# Reshaping a nanobody's interface with TorD

Our starting design was a 121-residue nanobody, modelled against the cytoplasmic chaperone TorD from Gammaproteobacteria.

Target: MTREEALNTAVKIVGGQTALANALSVKTGRGIRQQHIWNWLNRDGGLPAAYAPLVQSLCEEYGGSISCHDLCPEFYPMGASEPVSAN

Starting nanobody: QVQLVESGGGLVQAGGSLRLSCAASGRTDNILAAGWFRQAPGKEREFVAVVPLVIDRTDYAHSVKGRFTISRDNAKNTVYLQMNSLKPEDTAVYYCAVEGGLDDGGYITYWGQGTQVTVSS

This is the structural model for those sequences.
Amino acid sequence: MTREEALNTAVKIVGGQTALANALSVKTGRGIRQQHIWNWLNRDGGLPAAYAPLVQSLCEEYGGSISCHDLCPEFYPMGASEPVSAN
Amino acid sequence: QVQLVESGGGLVQAGGSLRLSCAASGRTDNILAAGWFRQAPGKEREFVAVVPLVIDRTDYAHSVKGRFTISRDNAKNTVYLQMNSLKPEDTAVYYCAVEGGLDDGGYITYWGQGTQVTVSS
Repeated sequence: MTREEALNTAVKIVGGQTALANALSVKTGRGIRQQHIWNWLNRDGGLPAAYAPLVQSLCEEYGGSISCHDLCPEFYPMGASEPVSAN
Repeated sequence: QVQLVESGGGLVQAGGSLRLSCAASGRTDNILAAGWFRQAPGKEREFVAVVPLVIDRTDYAHSVKGRFTISRDNAKNTVYLQMNSLKPEDTAVYYCAVEGGLDDGGYITYWGQGTQVTVSS
């Protein structure tokens, strides 16, 4: 799965590019707009690593599954970014 | 354009500590995230730690969690990696990386030159 396919999967899970942008804006306090999501998908090669943990968590809230590794494999090797819950 | 300068590497005995610094200069007004990666001889570059600047959260590679701490000083545009309880397998060149945001919502990843960390037994 490419980074772009992973981001598009996350977009589908959350309910659209505008929905994802709004959810990220709420979580970060930044003005993230649908155009940012579109640029990431179509021009920039995928999601910035900065947002990968949030997108993973958002997808889990919607009952979906997309990992930080799927979204940004260079920054998050397989299994690397999973939070280690308190023992 | 963002320039990154790493420092603080060196030789240390197992069990010891080092603190790496990554000073950012240039267009630092829209940094999205900073992180540390490392590459040991004969291995691929691996993730060590990341601090997204858009949220108050840090993430670590499993192999360093509990021993390494990433932090930042926004006034100095500097990111730190505190490395405690060092092991020989931590020996690597450590690279700072920064995601710099663009005005159109895009981003570019910038990399430092690397600083050598060698942990002897």

With each chain numbered sequentially, the binder's CDR1 and CDR2 lay across the target's Pro48 to Leu54. Its framework residues Phe37 and Phe47 met the target's Phe75, while CDR3 reached toward the target's Asn39, Trp40 and Arg43.

All the structures and effects we will discuss came from computational predictions of the interface, not from measurements. Each mutant was built on the best design so far, our baseline, and compared with it.

## 1. V54I

The V54I variant was predicted to bind about as tightly as the baseline. In CDR2, valine touched the target's Arg30, Ala50 and Tyr51, and isoleucine met the same partners. The extra carbon apparently added little, so valine stayed.

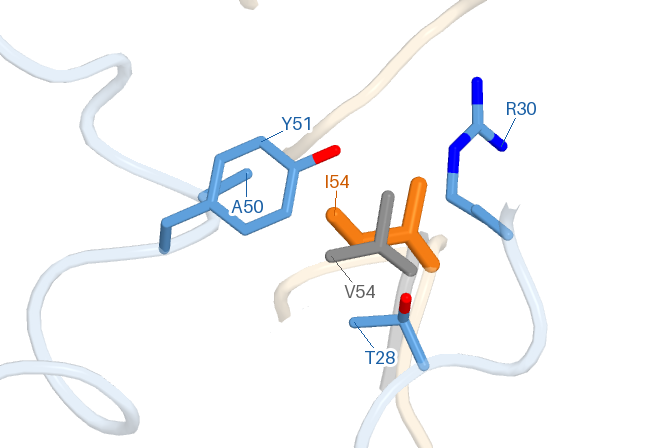
V54I, with the old side chain gray, the new one orange, and target residues including Arg30, Ala50 and Tyr51 blue. Throughout, dashed lines are the polar contacts of just the one model drawn; only those that persist from model to model count as bonds in the text.

## 2. Y107F

Y107F seemed inconsequential for predicted binding. This CDR3 tyrosine hydrogen-bonded to the target's Arg3 and Gly46 backbone, and lay against Trp40, Asp44, Leu47 and Pro48. Phenylalanine lost those bonds but still rested on the target's Gly46, Leu47 and Pro48, suggesting that the ring mattered more than its hydroxyl. Tyrosine remained.

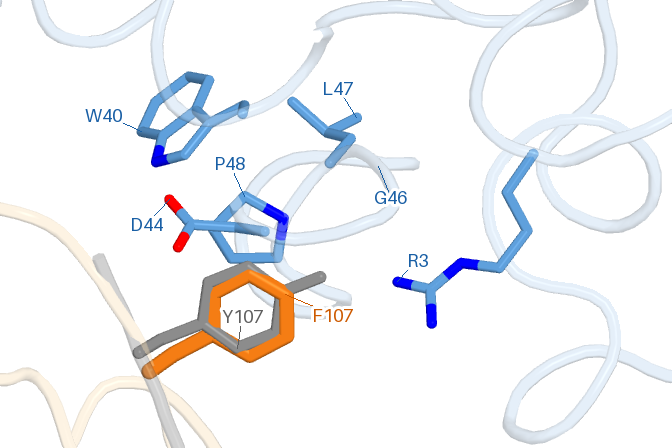
Y107F beside the target's Arg3, Trp40, Leu47 and Pro48.

## 3. A33L

In the A33L variant, the modelled interaction was strengthened. Alanine in CDR1 had reached only the target's Ala50, whereas leucine also touched Ala49 and Phe75. The larger hydrocarbon side chain probably filled spare room on this nonpolar patch. A33L entered the baseline.

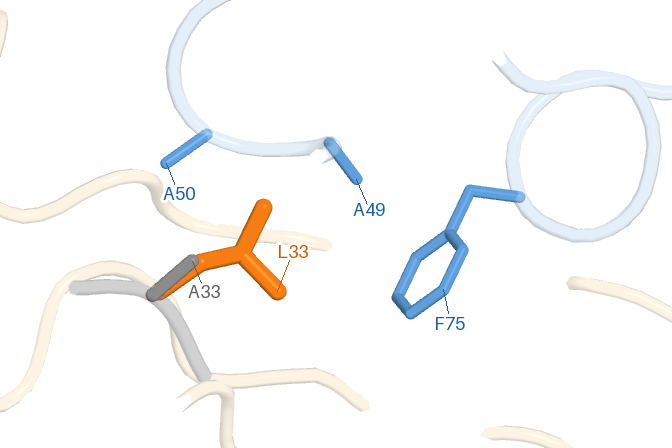
A33L beside the target's Ala49, Ala50 and Phe75.

## 4. D59N

D59N rendered the binder more potent in the prediction. The CDR2 aspartate had leaned on the target's Tyr76 and Pro83. Asparagine retained the Tyr76 contact and hydrogen-bonded to the target's Phe75 backbone. Shedding a charge beside these largely nonpolar rings may have helped, and the mutation was kept.

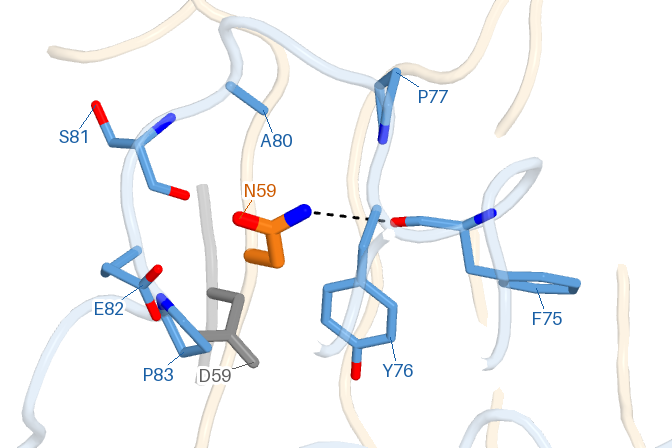
D59N near the target's Phe75, Tyr76 and Pro83.

## 5. P52L and G105Y

Here's the takeaway for P52L with G105Y: predicted binding improved. In CDR2, leucine extended proline's contact with the target's Ala50 to include Pro53. In CDR3, tyrosine traded glycine's backbone hydrogen bond to the target's Trp40 for contact with Gln35, His36 and Asn39. The salt bridge to the target's Arg43 also passed from the binder's Asp104 to Asp103.

Both larger side chains plausibly covered more surface, but we cannot divide the credit. Both were carried forward.

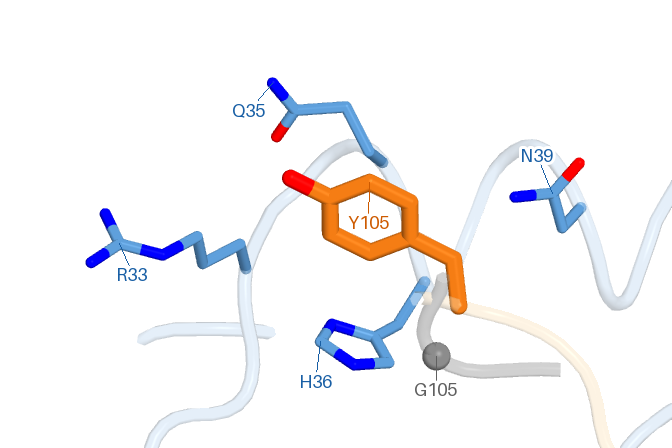
G105Y beside the target's Gln35, His36 and Asn39.

## 6. Y107P

The Y107P variant was predicted to bind less tightly than the baseline. Proline still touched the target's Trp40, Asp44 and Pro48, but lost Gly46, Leu47 and tyrosine's hydrogen bonds. Since phenylalanine had been tolerated, the missing aromatic ring or proline's constrained backbone was a likelier cause than the missing hydroxyl. Tyrosine stayed.

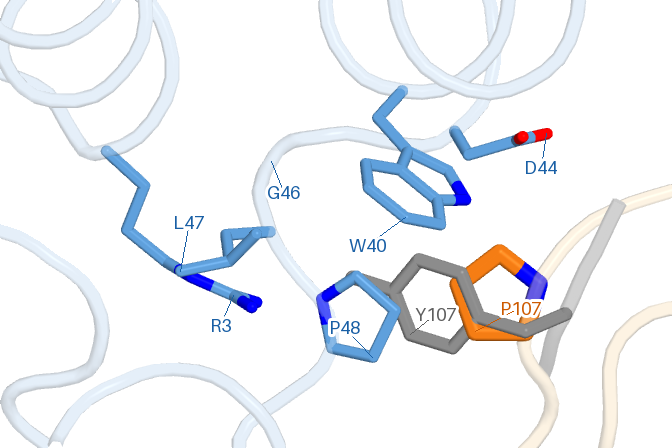
Y107P near the target's Trp40, Asp44 and Pro48.

## 7. Y105L

Y105L appeared to make little difference to computed binding. Like tyrosine, leucine lay against the target's Gln35, His36 and Asn39, and its backbone added a hydrogen bond to Asn39. This position evidently did not require an aromatic ring, but the baseline was unchanged.

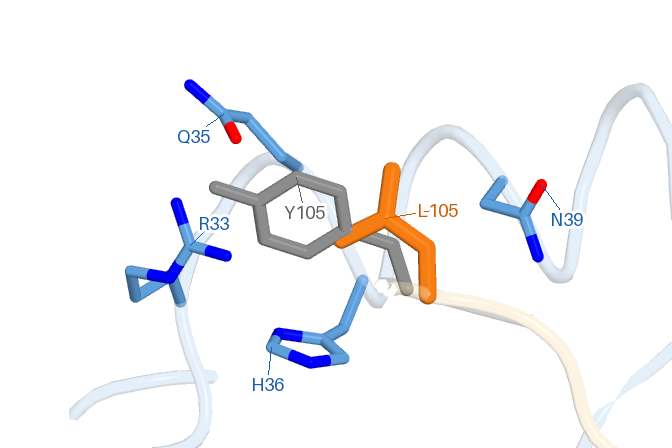
Y105L beside the target's Gln35, His36 and Asn39.

## 8. T109F

In the T109F variant, the predicted interaction was greatly weakened. This CDR3 threonine had no consistent partner, and phenylalanine reached the target's Phe75. Meanwhile, the binder's Leu32 left the target's Pro48, and its Tyr107 lost a backbone hydrogen bond to the target's Asp44. The bulky ring may have disturbed the loop, though these contacts hardly explain so large a drop. Threonine was retained.

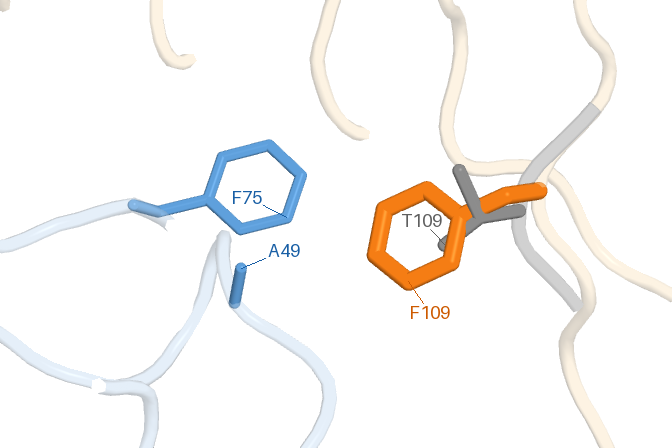
T109F near the target's Ala49 and Phe75.

## 9. E99V

E99V left the binder's predicted potency about the same. The CDR3 glutamate touched the target's Pro48 and Ala49 and hydrogen-bonded to the backbone of Ala49 and Ala50. Valine only grazed the target's Phe75.

Elsewhere, the binder's Asp104 took over the salt bridge to the target's Arg43 and gained a backbone hydrogen bond to Asn39, which perhaps compensated. Glutamate stayed, though it seemed dispensable.

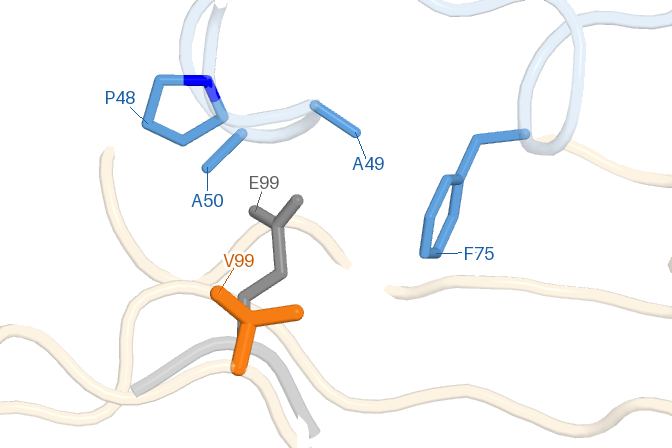
E99V near the target's Pro48, Ala49, Ala50 and Phe75.

## 10. Y107E

For Y107E, predicted binding deteriorated sharply. Of tyrosine's many partners on the target, glutamate held only Pro48. It probably suffered both from lacking a broad ring and from bringing a negative charge near the target's Asp44. The mutant was set aside.

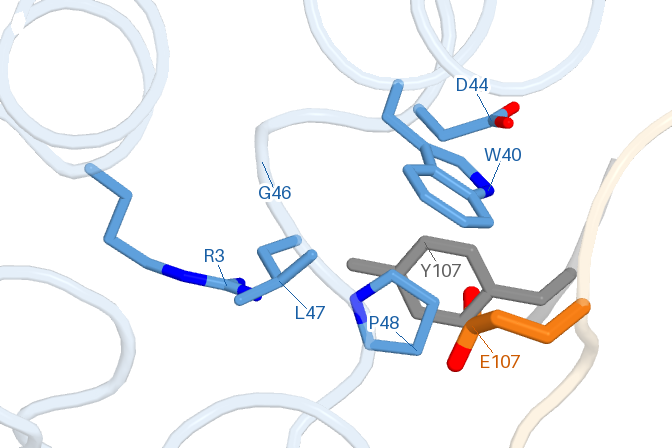
Y107E near the target's Trp40, Asp44 and Pro48.

## 11. N59V

The N59V variant was expected to bind about as tightly as the baseline. In this comparison, both asparagine and valine rested against the target's Tyr76 and Pro83. Valine's side chain cannot hydrogen-bond, so the earlier gain here more likely came from removing aspartate's charge. Asparagine remained.

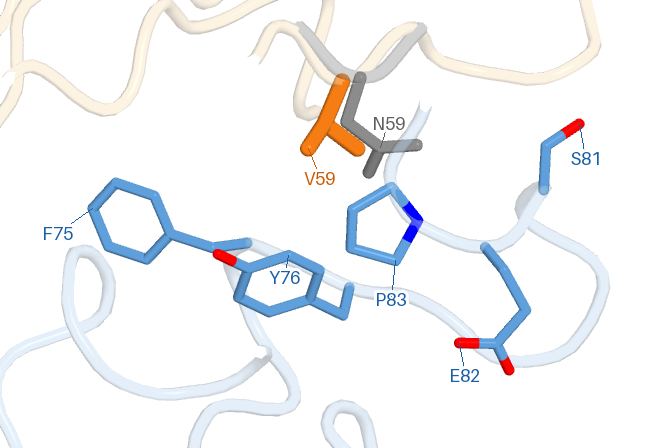
N59V beside the target's Tyr76 and Pro83.

## 12. I55W

It seemed that I55W was unfavorable to predicted binding. The CDR2 isoleucine sat against the target's Pro53 and Leu54, and tryptophan exchanged Pro53 for Thr28. Next door, the binder's Val54 lost the target's Arg30 and Tyr51, suggesting that the large ring displaced the loop. Isoleucine was kept.

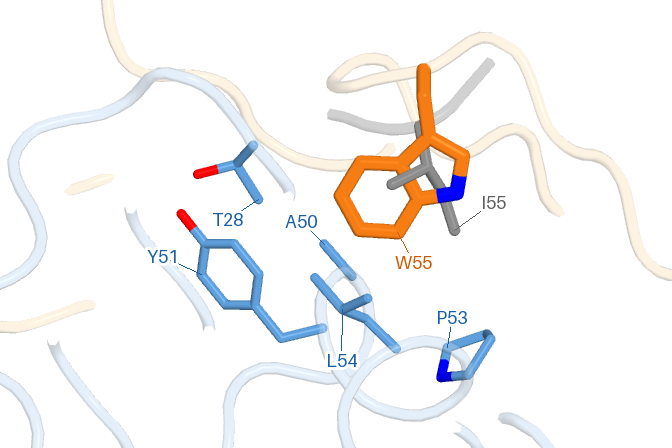
I55W near the target's Thr28, Pro53 and Leu54.

## 13. L33R

In the L33R variant, the modelled interaction was severely weakened. Leucine had nestled against the target's Ala49, Ala50 and Phe75. With arginine, the binder could not be placed reliably, so we have no new contacts to read. A long, charged side chain presumably did not suit this nonpolar patch, and leucine stayed.

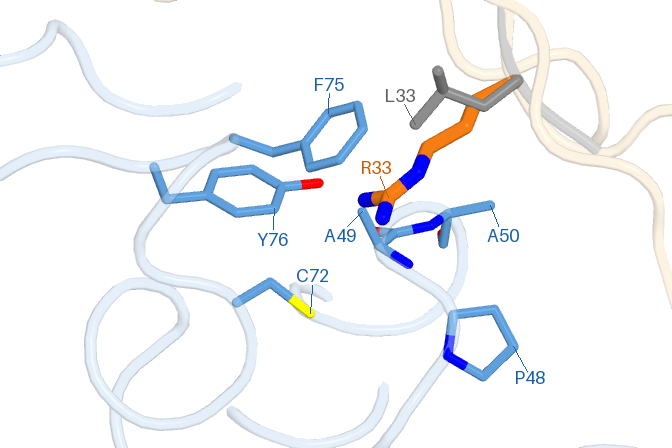
L33R laid onto the earlier design's pose, near the target's Ala49, Ala50 and Phe75.

## 14. R57Q

R57Q made the binder neither more nor less potent in the prediction. This CDR2 arginine touched the target's Val84, and glutamine touched both Pro83 and Val84. The positive charge apparently contributed little beside these uncharged residues. The baseline stood.

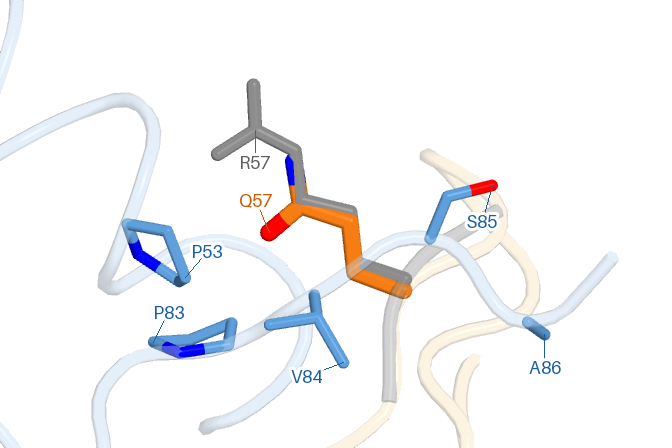
R57Q near the target's Pro83 and Val84.

## 15. G106S

The takeaway for G106S was that predicted binding improved. Glycine in CDR3 had only brushed the target's Arg43 and Asp44, whereas serine hydrogen-bonded to Asn39 and Asp44. Its short, polar side chain seemed to fit this polar spot, even though the binder's Tyr105 lost contact with the target's Asn39. G106S joined the baseline.

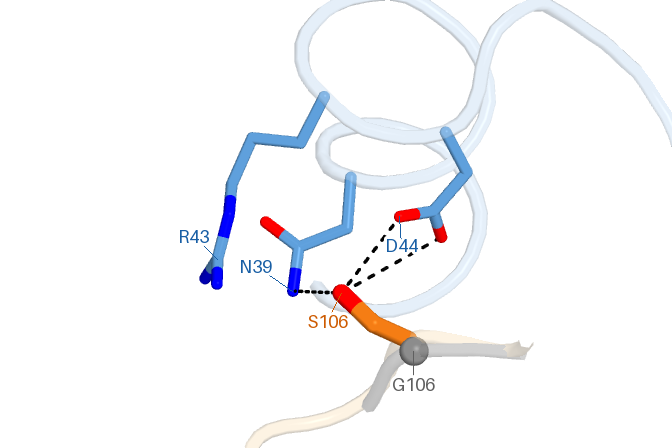
G106S beside the target's Asn39, Arg43 and Asp44.

## 16. D104T

The D104T variant was computed to bind about as tightly as the baseline. Aspartate's backbone hydrogen-bonded to the target's Asn39, and threonine's to His36 instead. Because this CDR3 position was working through its main chain, side-chain identity may have mattered little. Aspartate remained.

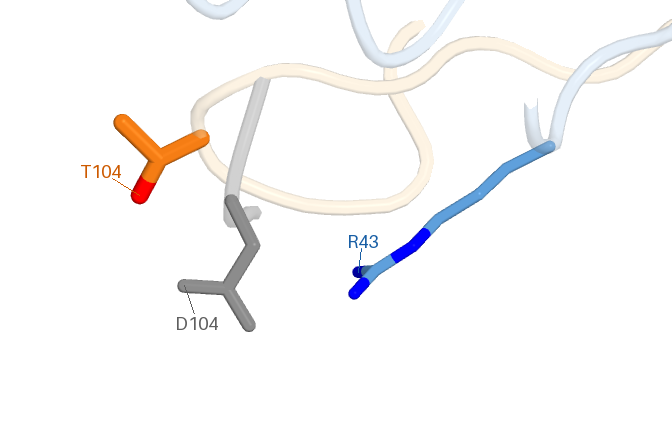
D104T shown with the target's Arg43.

## 17. R57I and S106R

Together, R57I and S106R appeared highly unfavorable to predicted binding. At the binder's position 57, both residues made only glancing contact around the target's Ala86. At position 106, arginine touched the target's Asp44 but lost serine's hydrogen bonds, and the binder's Tyr107 lost its bond to the target's Arg3.

Those losses pointed toward S106R, although the pairing prevented a firm assignment. Neither mutation was kept.

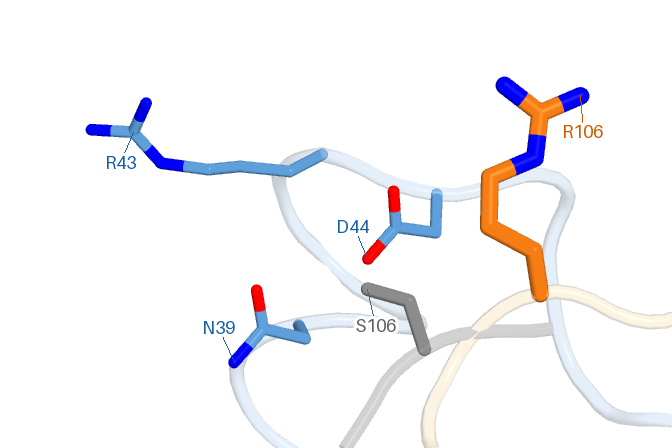
S106R near the target's Asn39, Arg43 and Asp44.

## 18. S106Q

In the S106Q variant, the predicted interaction was much weaker. Glutamine gave up serine's hydrogen bonds to the target's Asn39 and Asp44 and merely skimmed Arg43 and Asp44. Polarity alone was thus insufficient: glutamine, and perhaps arginine before it, was probably too long for this spot. Serine stayed.

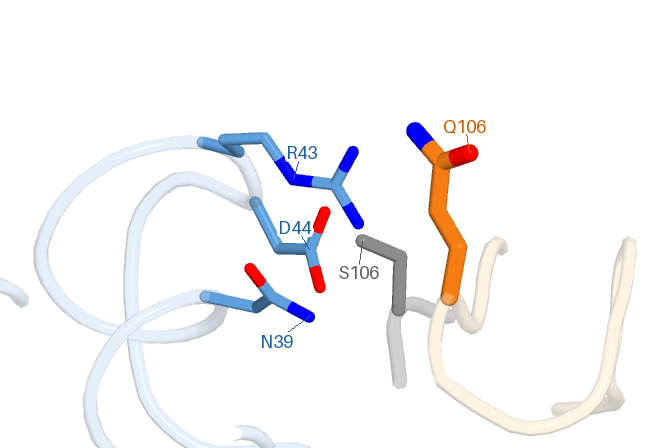
S106Q near the target's Asn39, Arg43 and Asp44.

## What this target wants from a binder

The best design carried A33L, P52L, D59N, G105Y and G106S. It was predicted to bind far better than the starting nanobody, with a confidently modelled interface.

Final nanobody: QVQLVESGGGLVQAGGSLRLSCAASGRTDNILLAGWFRQAPGKEREFVAVVLLVIDRTNYAHSVKGRFTISRDNAKNTVYLQMNSLKPEDTAVYYCAVEGGLDDYSYITYWGQGTQVTVSS

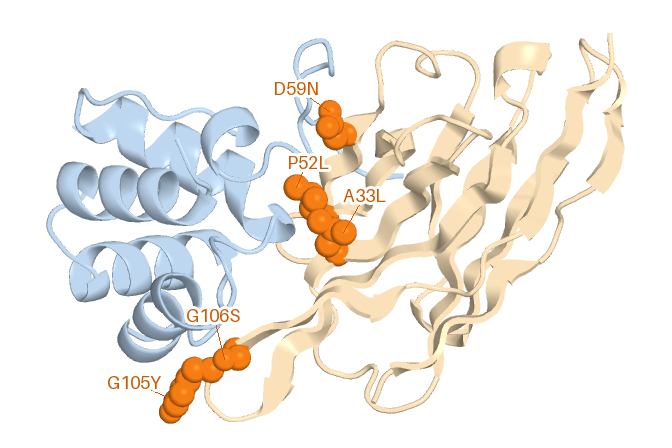
The final complex, with the target pale blue, the binder pale orange, and side chains that differ from the start as orange spheres.

The predictions favored moderately sized nonpolar side chains over the target's Ala49 to Leu54 and Phe75. On the binder, that meant leucine at 33, valine or isoleucine at 54 and isoleucine at 55, next to the untested framework pair Phe37 and Phe47. Position 59 did best uncharged, as asparagine or valine.

In CDR3, they favored an aromatic ring at 107, against the target's Leu47 and Pro48, and a small serine at 106, bonding to the target's Asn39 and Asp44. Tyrosine and leucine served equally at the binder's 105, although the gain there was never separated from that of leucine at 52. Its positions 57, 99 and 104 each tolerated a substitution.

The predictions argued against arginine at the binder's position 33, bulky rings at 55 or 109, long side chains at 106, and proline or glutamate at 107. Added bulk was favored only where the surface appeared to have room for it.